Sequence changes in a minibinder modelled against the amidase AmpD

The starting design is a 63-residue minibinder with three helices, set against a loop-rich surface of its target, 1,6-anhydro-N-acetylmuramyl-L-alanine amidase AmpD. All structures and outcomes here are computed, not measured.

Target sequence: MTINQHWLTHATRVISPNYDERPDPLDISLIVIHCISLPQSQFGTPYIDQLFCNTLNPDDDPYFKKIYQLTVSAHLLIKRDGNCIQYVPFDKRAWHAGKSTYQGRERCNDFSVGIELEGTETIAYTDAQYDQLKKVIDSLLTHYPKLSKQHITGHSDIAPDRKTDPGSSFDWHRIK

Starting binder sequence: YSHEELHDKFARFLKANANGVNNQDPAQAAALVKRFVKEYGADFGGVTEQEVSDLLDEMLDLV

This is the structural model for those sequences.
């Protein structure tokens, strides 16, 4: 698995409109792990793609009325079967971290790669997801010199008062 | 007004005005909040920019 023009060669490409320029496109120095399921605790649905592409229909679930208006994205999604989808090229700023701080540095969207795992904070992530995540991390570390295994963190760590993902079900030993 | 009525109106406003807007960029978020309050604030008892900004943060935390 390699990176070509800031796209993973093995990932399915689904282009999100929800990105802009990084203040410093050479400063890609943090990986942030998230989890997501839409509707909550349901897997294999098209709704995550629809959210990140601004096509989520608020009539498809009562919860979607709360979020369909948001313009958000991540760089990658790793689905339960390990299938990897890329929404945003890595040199662009995805909109995933919200108000955040990492080691005293604010605005983590500016310098991070956002990786979503399809899952919940309480259900174990699959072996296929961990296997794919390891390959993705290895490719990122090979291609971007400011990334390192020391700077891979959870959304909960950069926004501890607000976010709890990827949750206690994420086994950090599987990727470190 | 109710929190649900404000949420619904702001959600519709965001959807109508969201293309190309980074709601997580402070300057862009503030500009959007200012527009909403200017246009609809009177309909919601003079809701403040801070209250609408807090609502945006709550919405973003859902994802």
């Amino acid at each position: 698995m390699t990176i070509n023009q800031h796209w993973l060669t093995h990932a399915t490409r689904v282009i999100s409109p929800n990105y802009d320029e990084r203040p410093d496109p050479l400063d890609i120095s943090l990986i942030v792990i998230h989890c997501i399921s839409l509707p909550q605790s349901q897997f294999g649905t098209p709704y995550i793609d629809q959210l990140f592409c601004n096509t989520l229909n608020p009539d498809d679930d009562p919860y979607f009325k709360k979020i369909y208006q948001l313009t958000v994205s991540a760089h990658l999604l790793i689905k339960r079967d390990g299938n990897c989808i890329q929404y945003v090229p890595f040199d662009k700023r995805a909109w995933h971290a919200g108000k955040s701080t990492y080691q005293g540095r604010e605005r983590c969207n500016d310098f991070s790669v956002g990786i979503e795992l399809e899952g919940t904070e309480t259900i174990a992530y699959t072996d296929a997801q961990y296997d794919q995540l390891k390959k993705v991390i290895d490719s990122l570390l090979t291609h971007y010199p400011k990334l390192s295994k020391q700077h891979i963190t959870g959304h909960s760590d950069i926004a501890p008062d607000r976010k709890t993902d990827p949750g206690s079900s994420f086994d950090w030993h599987r990727i470190k | 007004y109710s929190h649900e009525e404000l949420h619904d109106k702001f959600a519709r406003f965001l959807k109508a005005n969201a293309n190309g807007v980074n709601n997580q960029d402070p300057a862009q978020a503030a500009a959007l909040v200012k527009r909403f309050v200017k246009e609809y604030g009177a309909d919601f008892g003079g809701v403040t920019e801070q209250e609408v900004s807090d609502l945006l943060d709550e919405m973003l935390d859902l994802v």

The binder's first helix rests on target Y68 and Q69. The following loop reaches target D20, T71, R93 and the W95–G98 stretch, while the C-terminal end lies between target Y63–V72 and target R162 and K163. Each mutant is compared with the parent sequence, meaning the best design so far. Swaps always refer to the binder.

(1) V21P with Q28R ranks far worse, and no reliable complex is predicted. In the parent, the loop backbone at V21 hydrogen bonds to target T71, while Q28 in the second helix only grazes target D20. Proline restricts the backbone and may distort the loop, but the swaps cannot be judged separately.

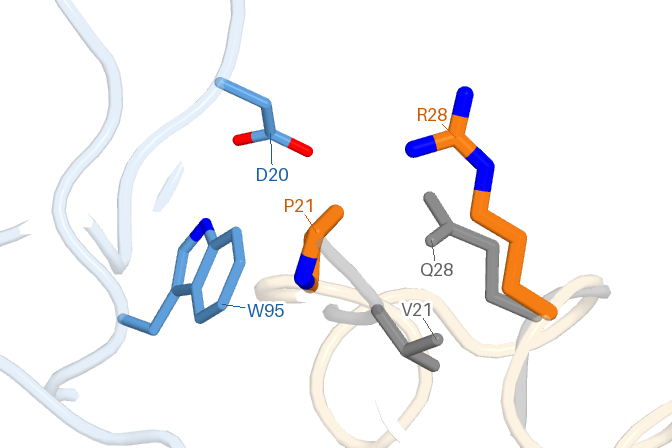
V21P and Q28R overlaid on the parent pose near target D20 and W95, with old side chains gray, new ones orange and target residues blue. Dashes in these pictures mark polar contacts in a single prediction; the text goes by what most predictions agree on, which may be fewer bonds.

(2) For A11V, in the first helix, predicted affinity falls sharply. Alanine packs against target Q69, and valine reaches target Y68 as well. Binder M59 gains target L70, but L14 loses target Q69 and K15 loses target Y68. The branched side chain may keep the helix from seating closely.

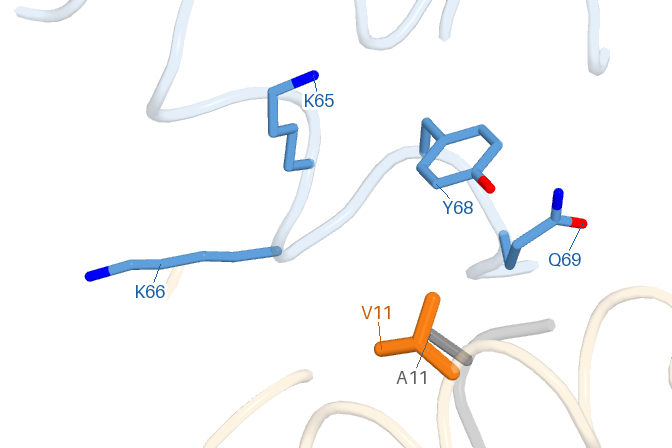
A11V beside target K65, K66, Y68 and Q69.

(3) V21R with L62F has a strongly negative predicted effect, leaving no dependable pose. V21 supplies the backbone bond to target T71, and L62, ending the third helix, packs against target K66 and I67. Either larger side chain could be hard to accommodate.

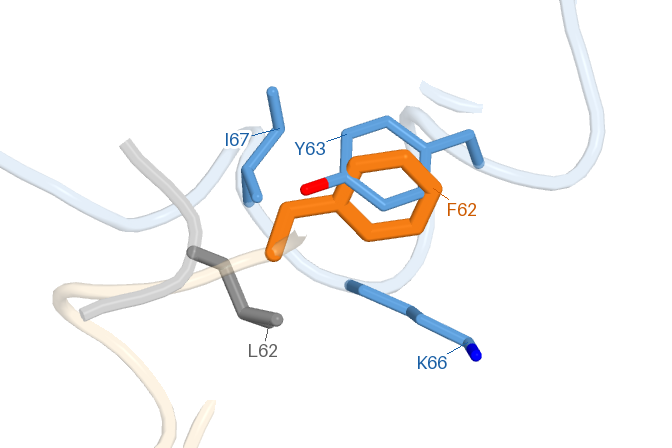
L62F overlaid on the parent pose, with target Y63, K66 and I67.

(4) N22L is expected to reduce affinity greatly, and the complex becomes uncertain. The loop asparagine hydrogen bonds to target D20 and lies against target W95. Leucine is similar in size but cannot make that bond, which suggests that polarity matters here.

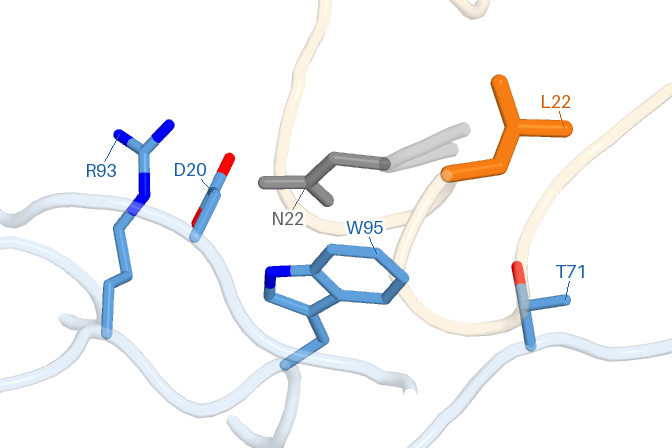
N22L overlaid on the parent pose, with target D20, T71, R93 and W95.

(5) K15L with P26Y ranks worse. Leucine keeps the lysine's packing on target Y68 but loses target Q69 and the hydrogen bond to the target N54 backbone. Tyrosine, like proline, packs on target R107, and it adds a bond to the target G98 backbone. The binder shifts, gaining a salt bridge from E4 to target K66 and backbone bonds at V21, while N22 loses its bond to target D20 and Q24 its bond to target W95. The gains apparently do not offset the losses.

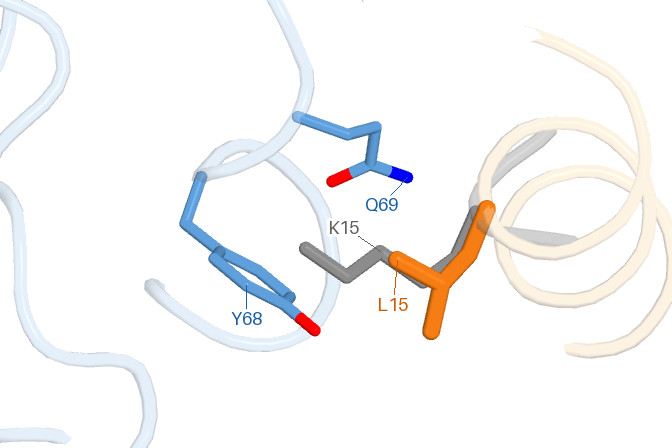
K15L near target Y68 and Q69, with the parent overlaid on the new pose.

(6) With M59F and V63A, predicted affinity falls steeply. Phenylalanine packs on target Q69, which methionine only brushes. The terminal valine sits against target I67, L70 and V72, whereas alanine makes only glancing contacts. Binder Q24 also loses its bond to target H96. Underfilling the hydrophobic patch is a plausible cause, although neither swap is isolated.

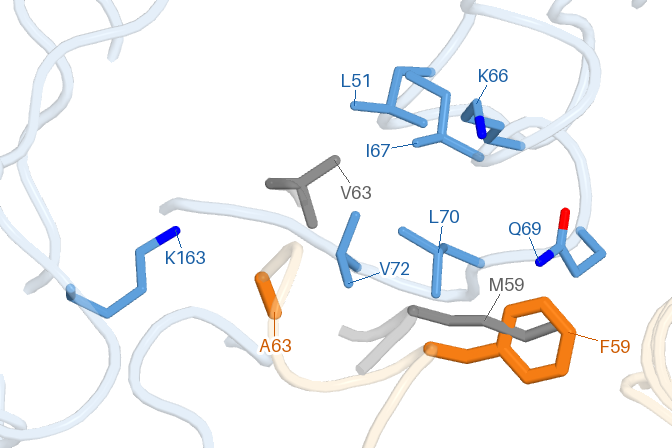
V63A and M59F among target L51, K66, I67, Q69, L70, V72 and K163.

(7) M59V has a negative predicted effect. Valine packs on target L70, which methionine scarcely reaches, so the contacts do not explain the result. Valine's weaker preference for helices may contribute.

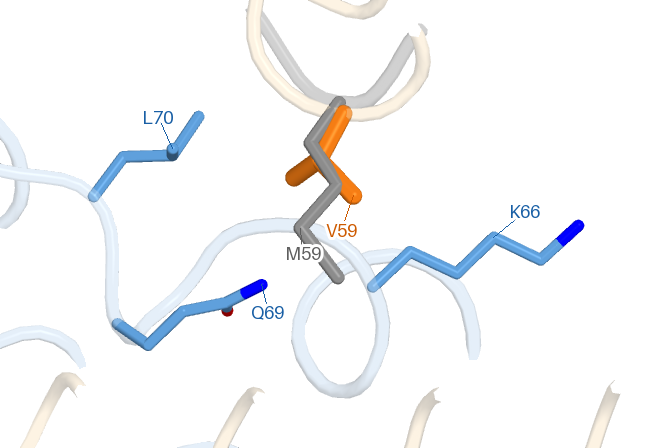
M59V beside target K66, Q69 and L70.

(8) Q24V ranks far worse and yields no trustworthy pose. This loop glutamine packs on target W95 and G98 and hydrogen bonds to target N109 and the backbone of target W95, H96 and G98. Valine has neither the reach nor the amide, so it probably removes an anchor.

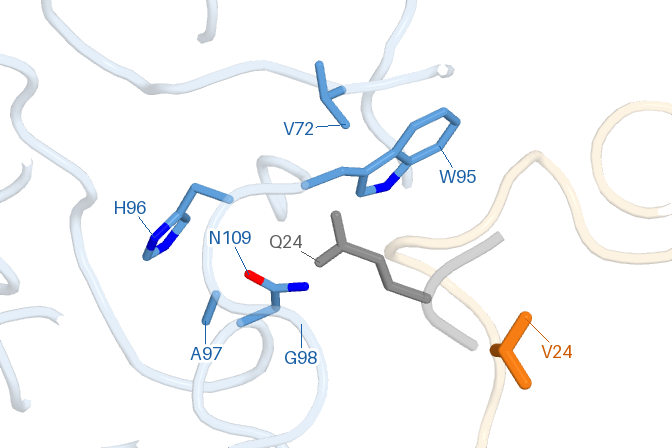
Q24V with target V72, W95, H96, A97, G98 and N109.

(9) Combining V21T, P26W, L62F and V63D is expected to reduce affinity severely, with no reliable placement of the binder. The parent residues contact target T71, R107, the K66–I67 pair and the hydrophobic patch, respectively. A charged aspartate seems ill suited to that patch, but no single swap can be blamed.

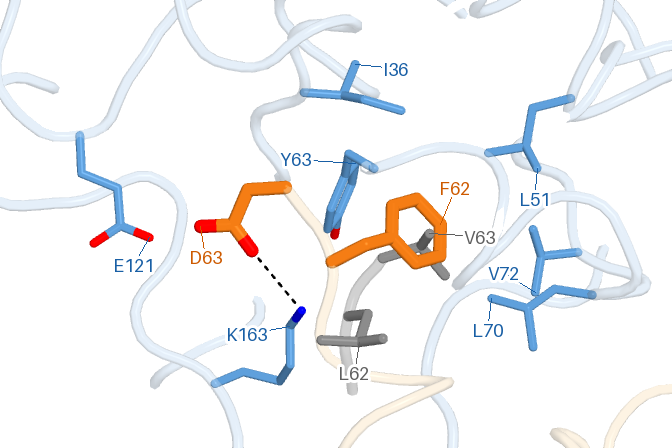
L62F and V63D with target I36, L51, Y63, L70, V72, E121 and K163.

(10) D43E with L62M ranks better. Position 43, in the second helix, has no lasting target contact as either residue. Methionine keeps the backbone bond to target Y63 and the packing on target K66, while trading target I67 for packing on target Y63. Its flexibility may suit this surface, or glutamate may favor the helix. Both swaps enter the parent sequence.

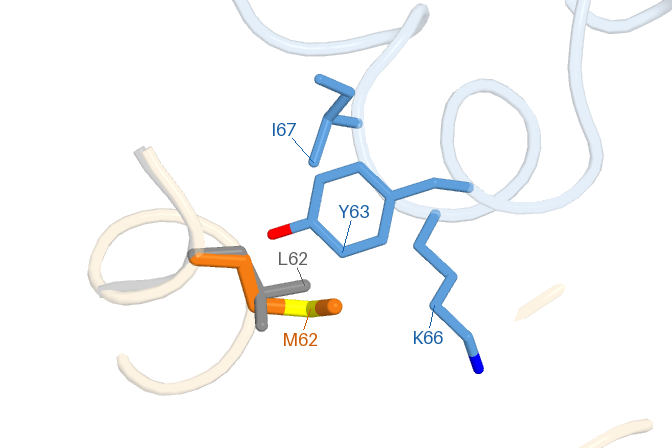
L62M against target Y63, K66 and I67.

(11) Predicted affinity falls with D61K, in the third helix. Lysine retains the packing on target R162 and the backbone bond to target K163, but the salt bridge to target R162 disappears. Binder L60 also loses target L70, and V63 loses target I67. Repulsion between like charges probably loosens this end.

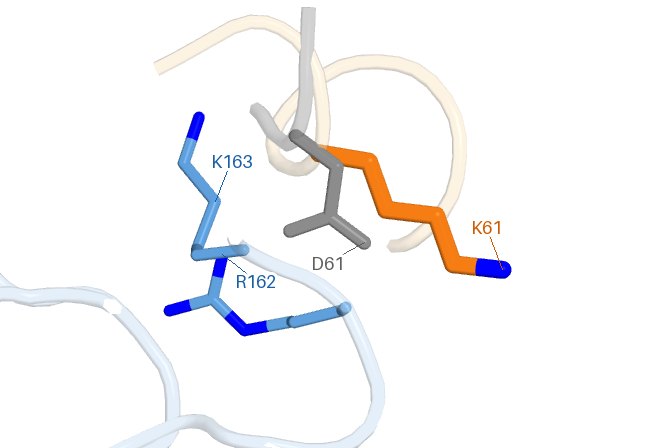
D61K beside target R162 and K163.

(12) The predicted effect of V21A with N22D is negative. Position 21 exchanges its bond to target T71 for packing on target W95. Aspartate loses the asparagine's contacts, perhaps because target D20 repels it. Binder H7, N19 and G20 gain contacts, but L14 loses target Q69 and K15 loses target N54 and Y68.

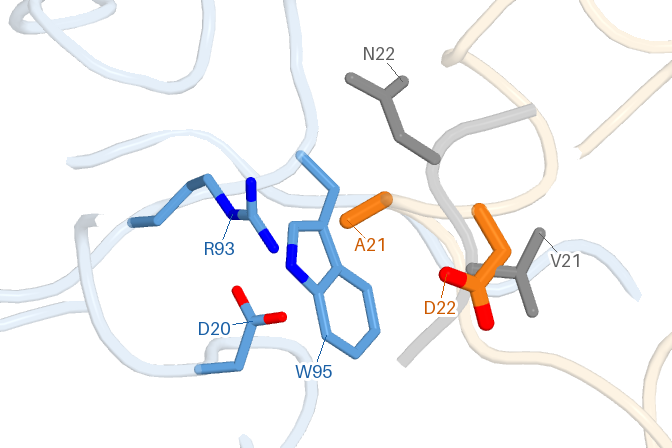
V21A and N22D near target D20, R93 and W95, with the parent overlaid on the new pose.

(13) The mutant carrying A18E, V21A, Q24I and V63I ranks far worse. Position 18 remains peripheral, A21 keeps the backbone bond to target T71, and I63 extends the hydrophobic packing to target L51 but loses a backbone bond to target K163. I24 packs on the target's W95–G98 stretch without any of glutamine's hydrogen bonds, and binder N22, P26 and D61 also lose contacts. Given Q24V, position 24 is the likeliest cause.

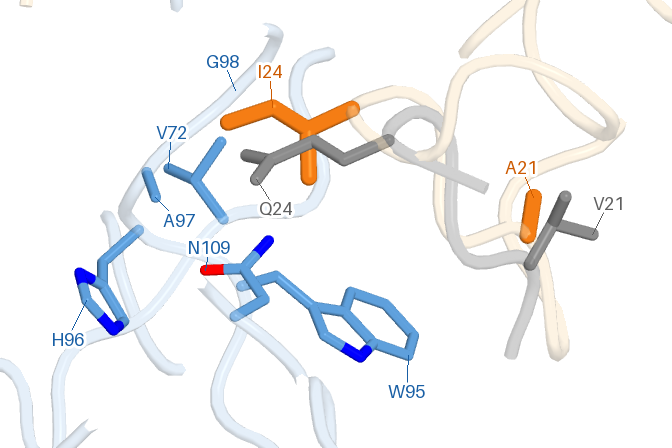
Q24I and V21A with target V72, W95, H96, A97, G98 and N109.

(14) H7Y is expected to enhance affinity. Both rings pack on target K66 from the first helix, but tyrosine also hydrogen bonds to that residue's backbone, plausibly through the longer reach of its hydroxyl. The swap joins the parent sequence.

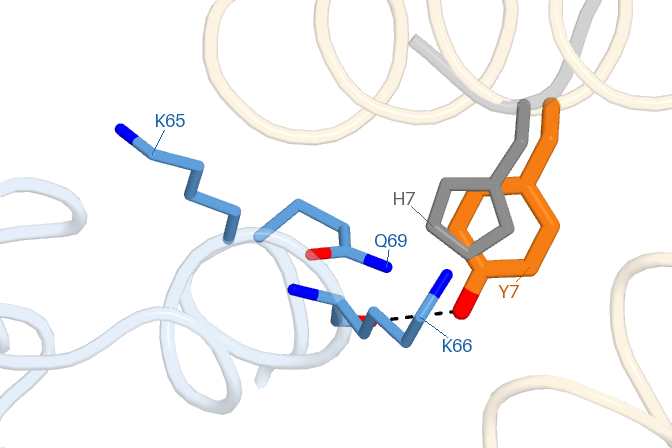
H7Y beside target K65, K66 and Q69.

(15) With A18E, V21T, N23Q and M62L, predicted affinity rises. E18 packs on target N54, whereas alanine only skims target T71, and T21 preserves the backbone bond to target T71. N23 makes little contact in this parent, but the longer Q23 packs on target L70 and T71 and hydrogen bonds to target T71 and the backbone of target Q69 and T71. Restored L62 trades packing on target Y63 and K66 for target I67, and binder N22 loses its packing on target D20. Q23 shows the largest change in contacts, though its contribution is not isolated. All four swaps are carried forward.

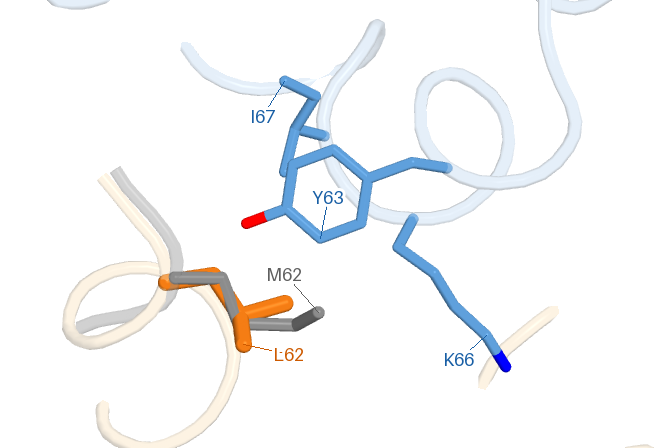
M62L against target Y63, K66 and I67.

(16) L60I, in the third helix, leaves predicted affinity essentially unchanged. Leucine packs on target L70, which isoleucine only grazes. Binder D61 gains packing on target K163, while Q23 loses a bond to target T71. These changes may roughly cancel, and the parent sequence is retained.

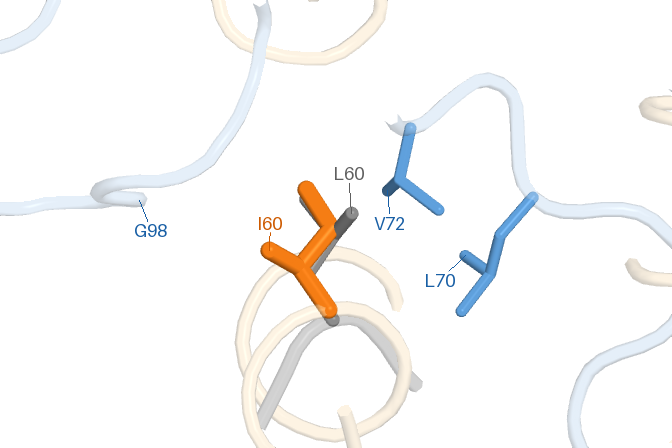
L60I near target L70, V72 and G98.

Mutant 15 is the best design overall. It carries H7Y, A18E, V21T, N23Q and D43E, ranks far better than the start and has a confidently predicted interface, which also includes a salt bridge from binder D57 to target K99.

Final binder sequence: YSHEELYDKFARFLKANENGTNQQDPAQAAALVKRFVKEYGAEFGGVTEQEVSDLLDEMLDLV

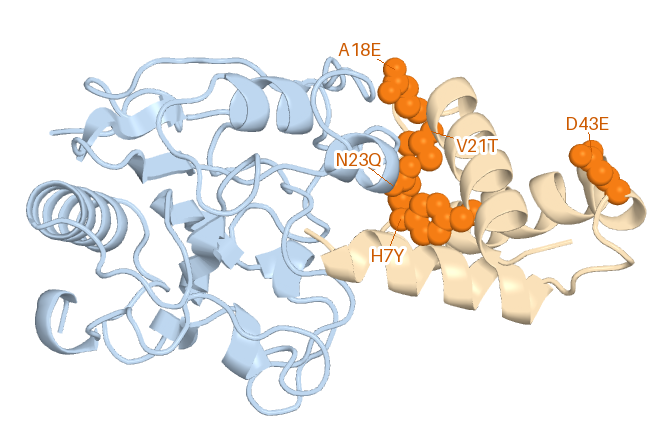
The final complex, with the target pale blue, the binder pale orange and side chains that differ from the start as orange spheres.

Against this target, the predictions favor a loop of neutral amides: N22 for target D20, Q24 for the target's W95–G98 backbone and N109, and, less certainly, Q23 for target Q69–T71. On the first helix they favor tyrosine at 7 and a small residue at 11, with K15 retained. The C-terminal end appears to need an acid at 61 facing target R162, leucine or methionine at 62, and a side chain such as valine at 63 to cover target I67, L70 and V72. The predictions argue against aliphatic replacements at 22 or 24, valine at 11 or 59, and lysine at 61. Proline or arginine at 21, aspartate at 22, phenylalanine at 62, and alanine or aspartate at 63 are also suspect, although they appear only in combination with other swaps.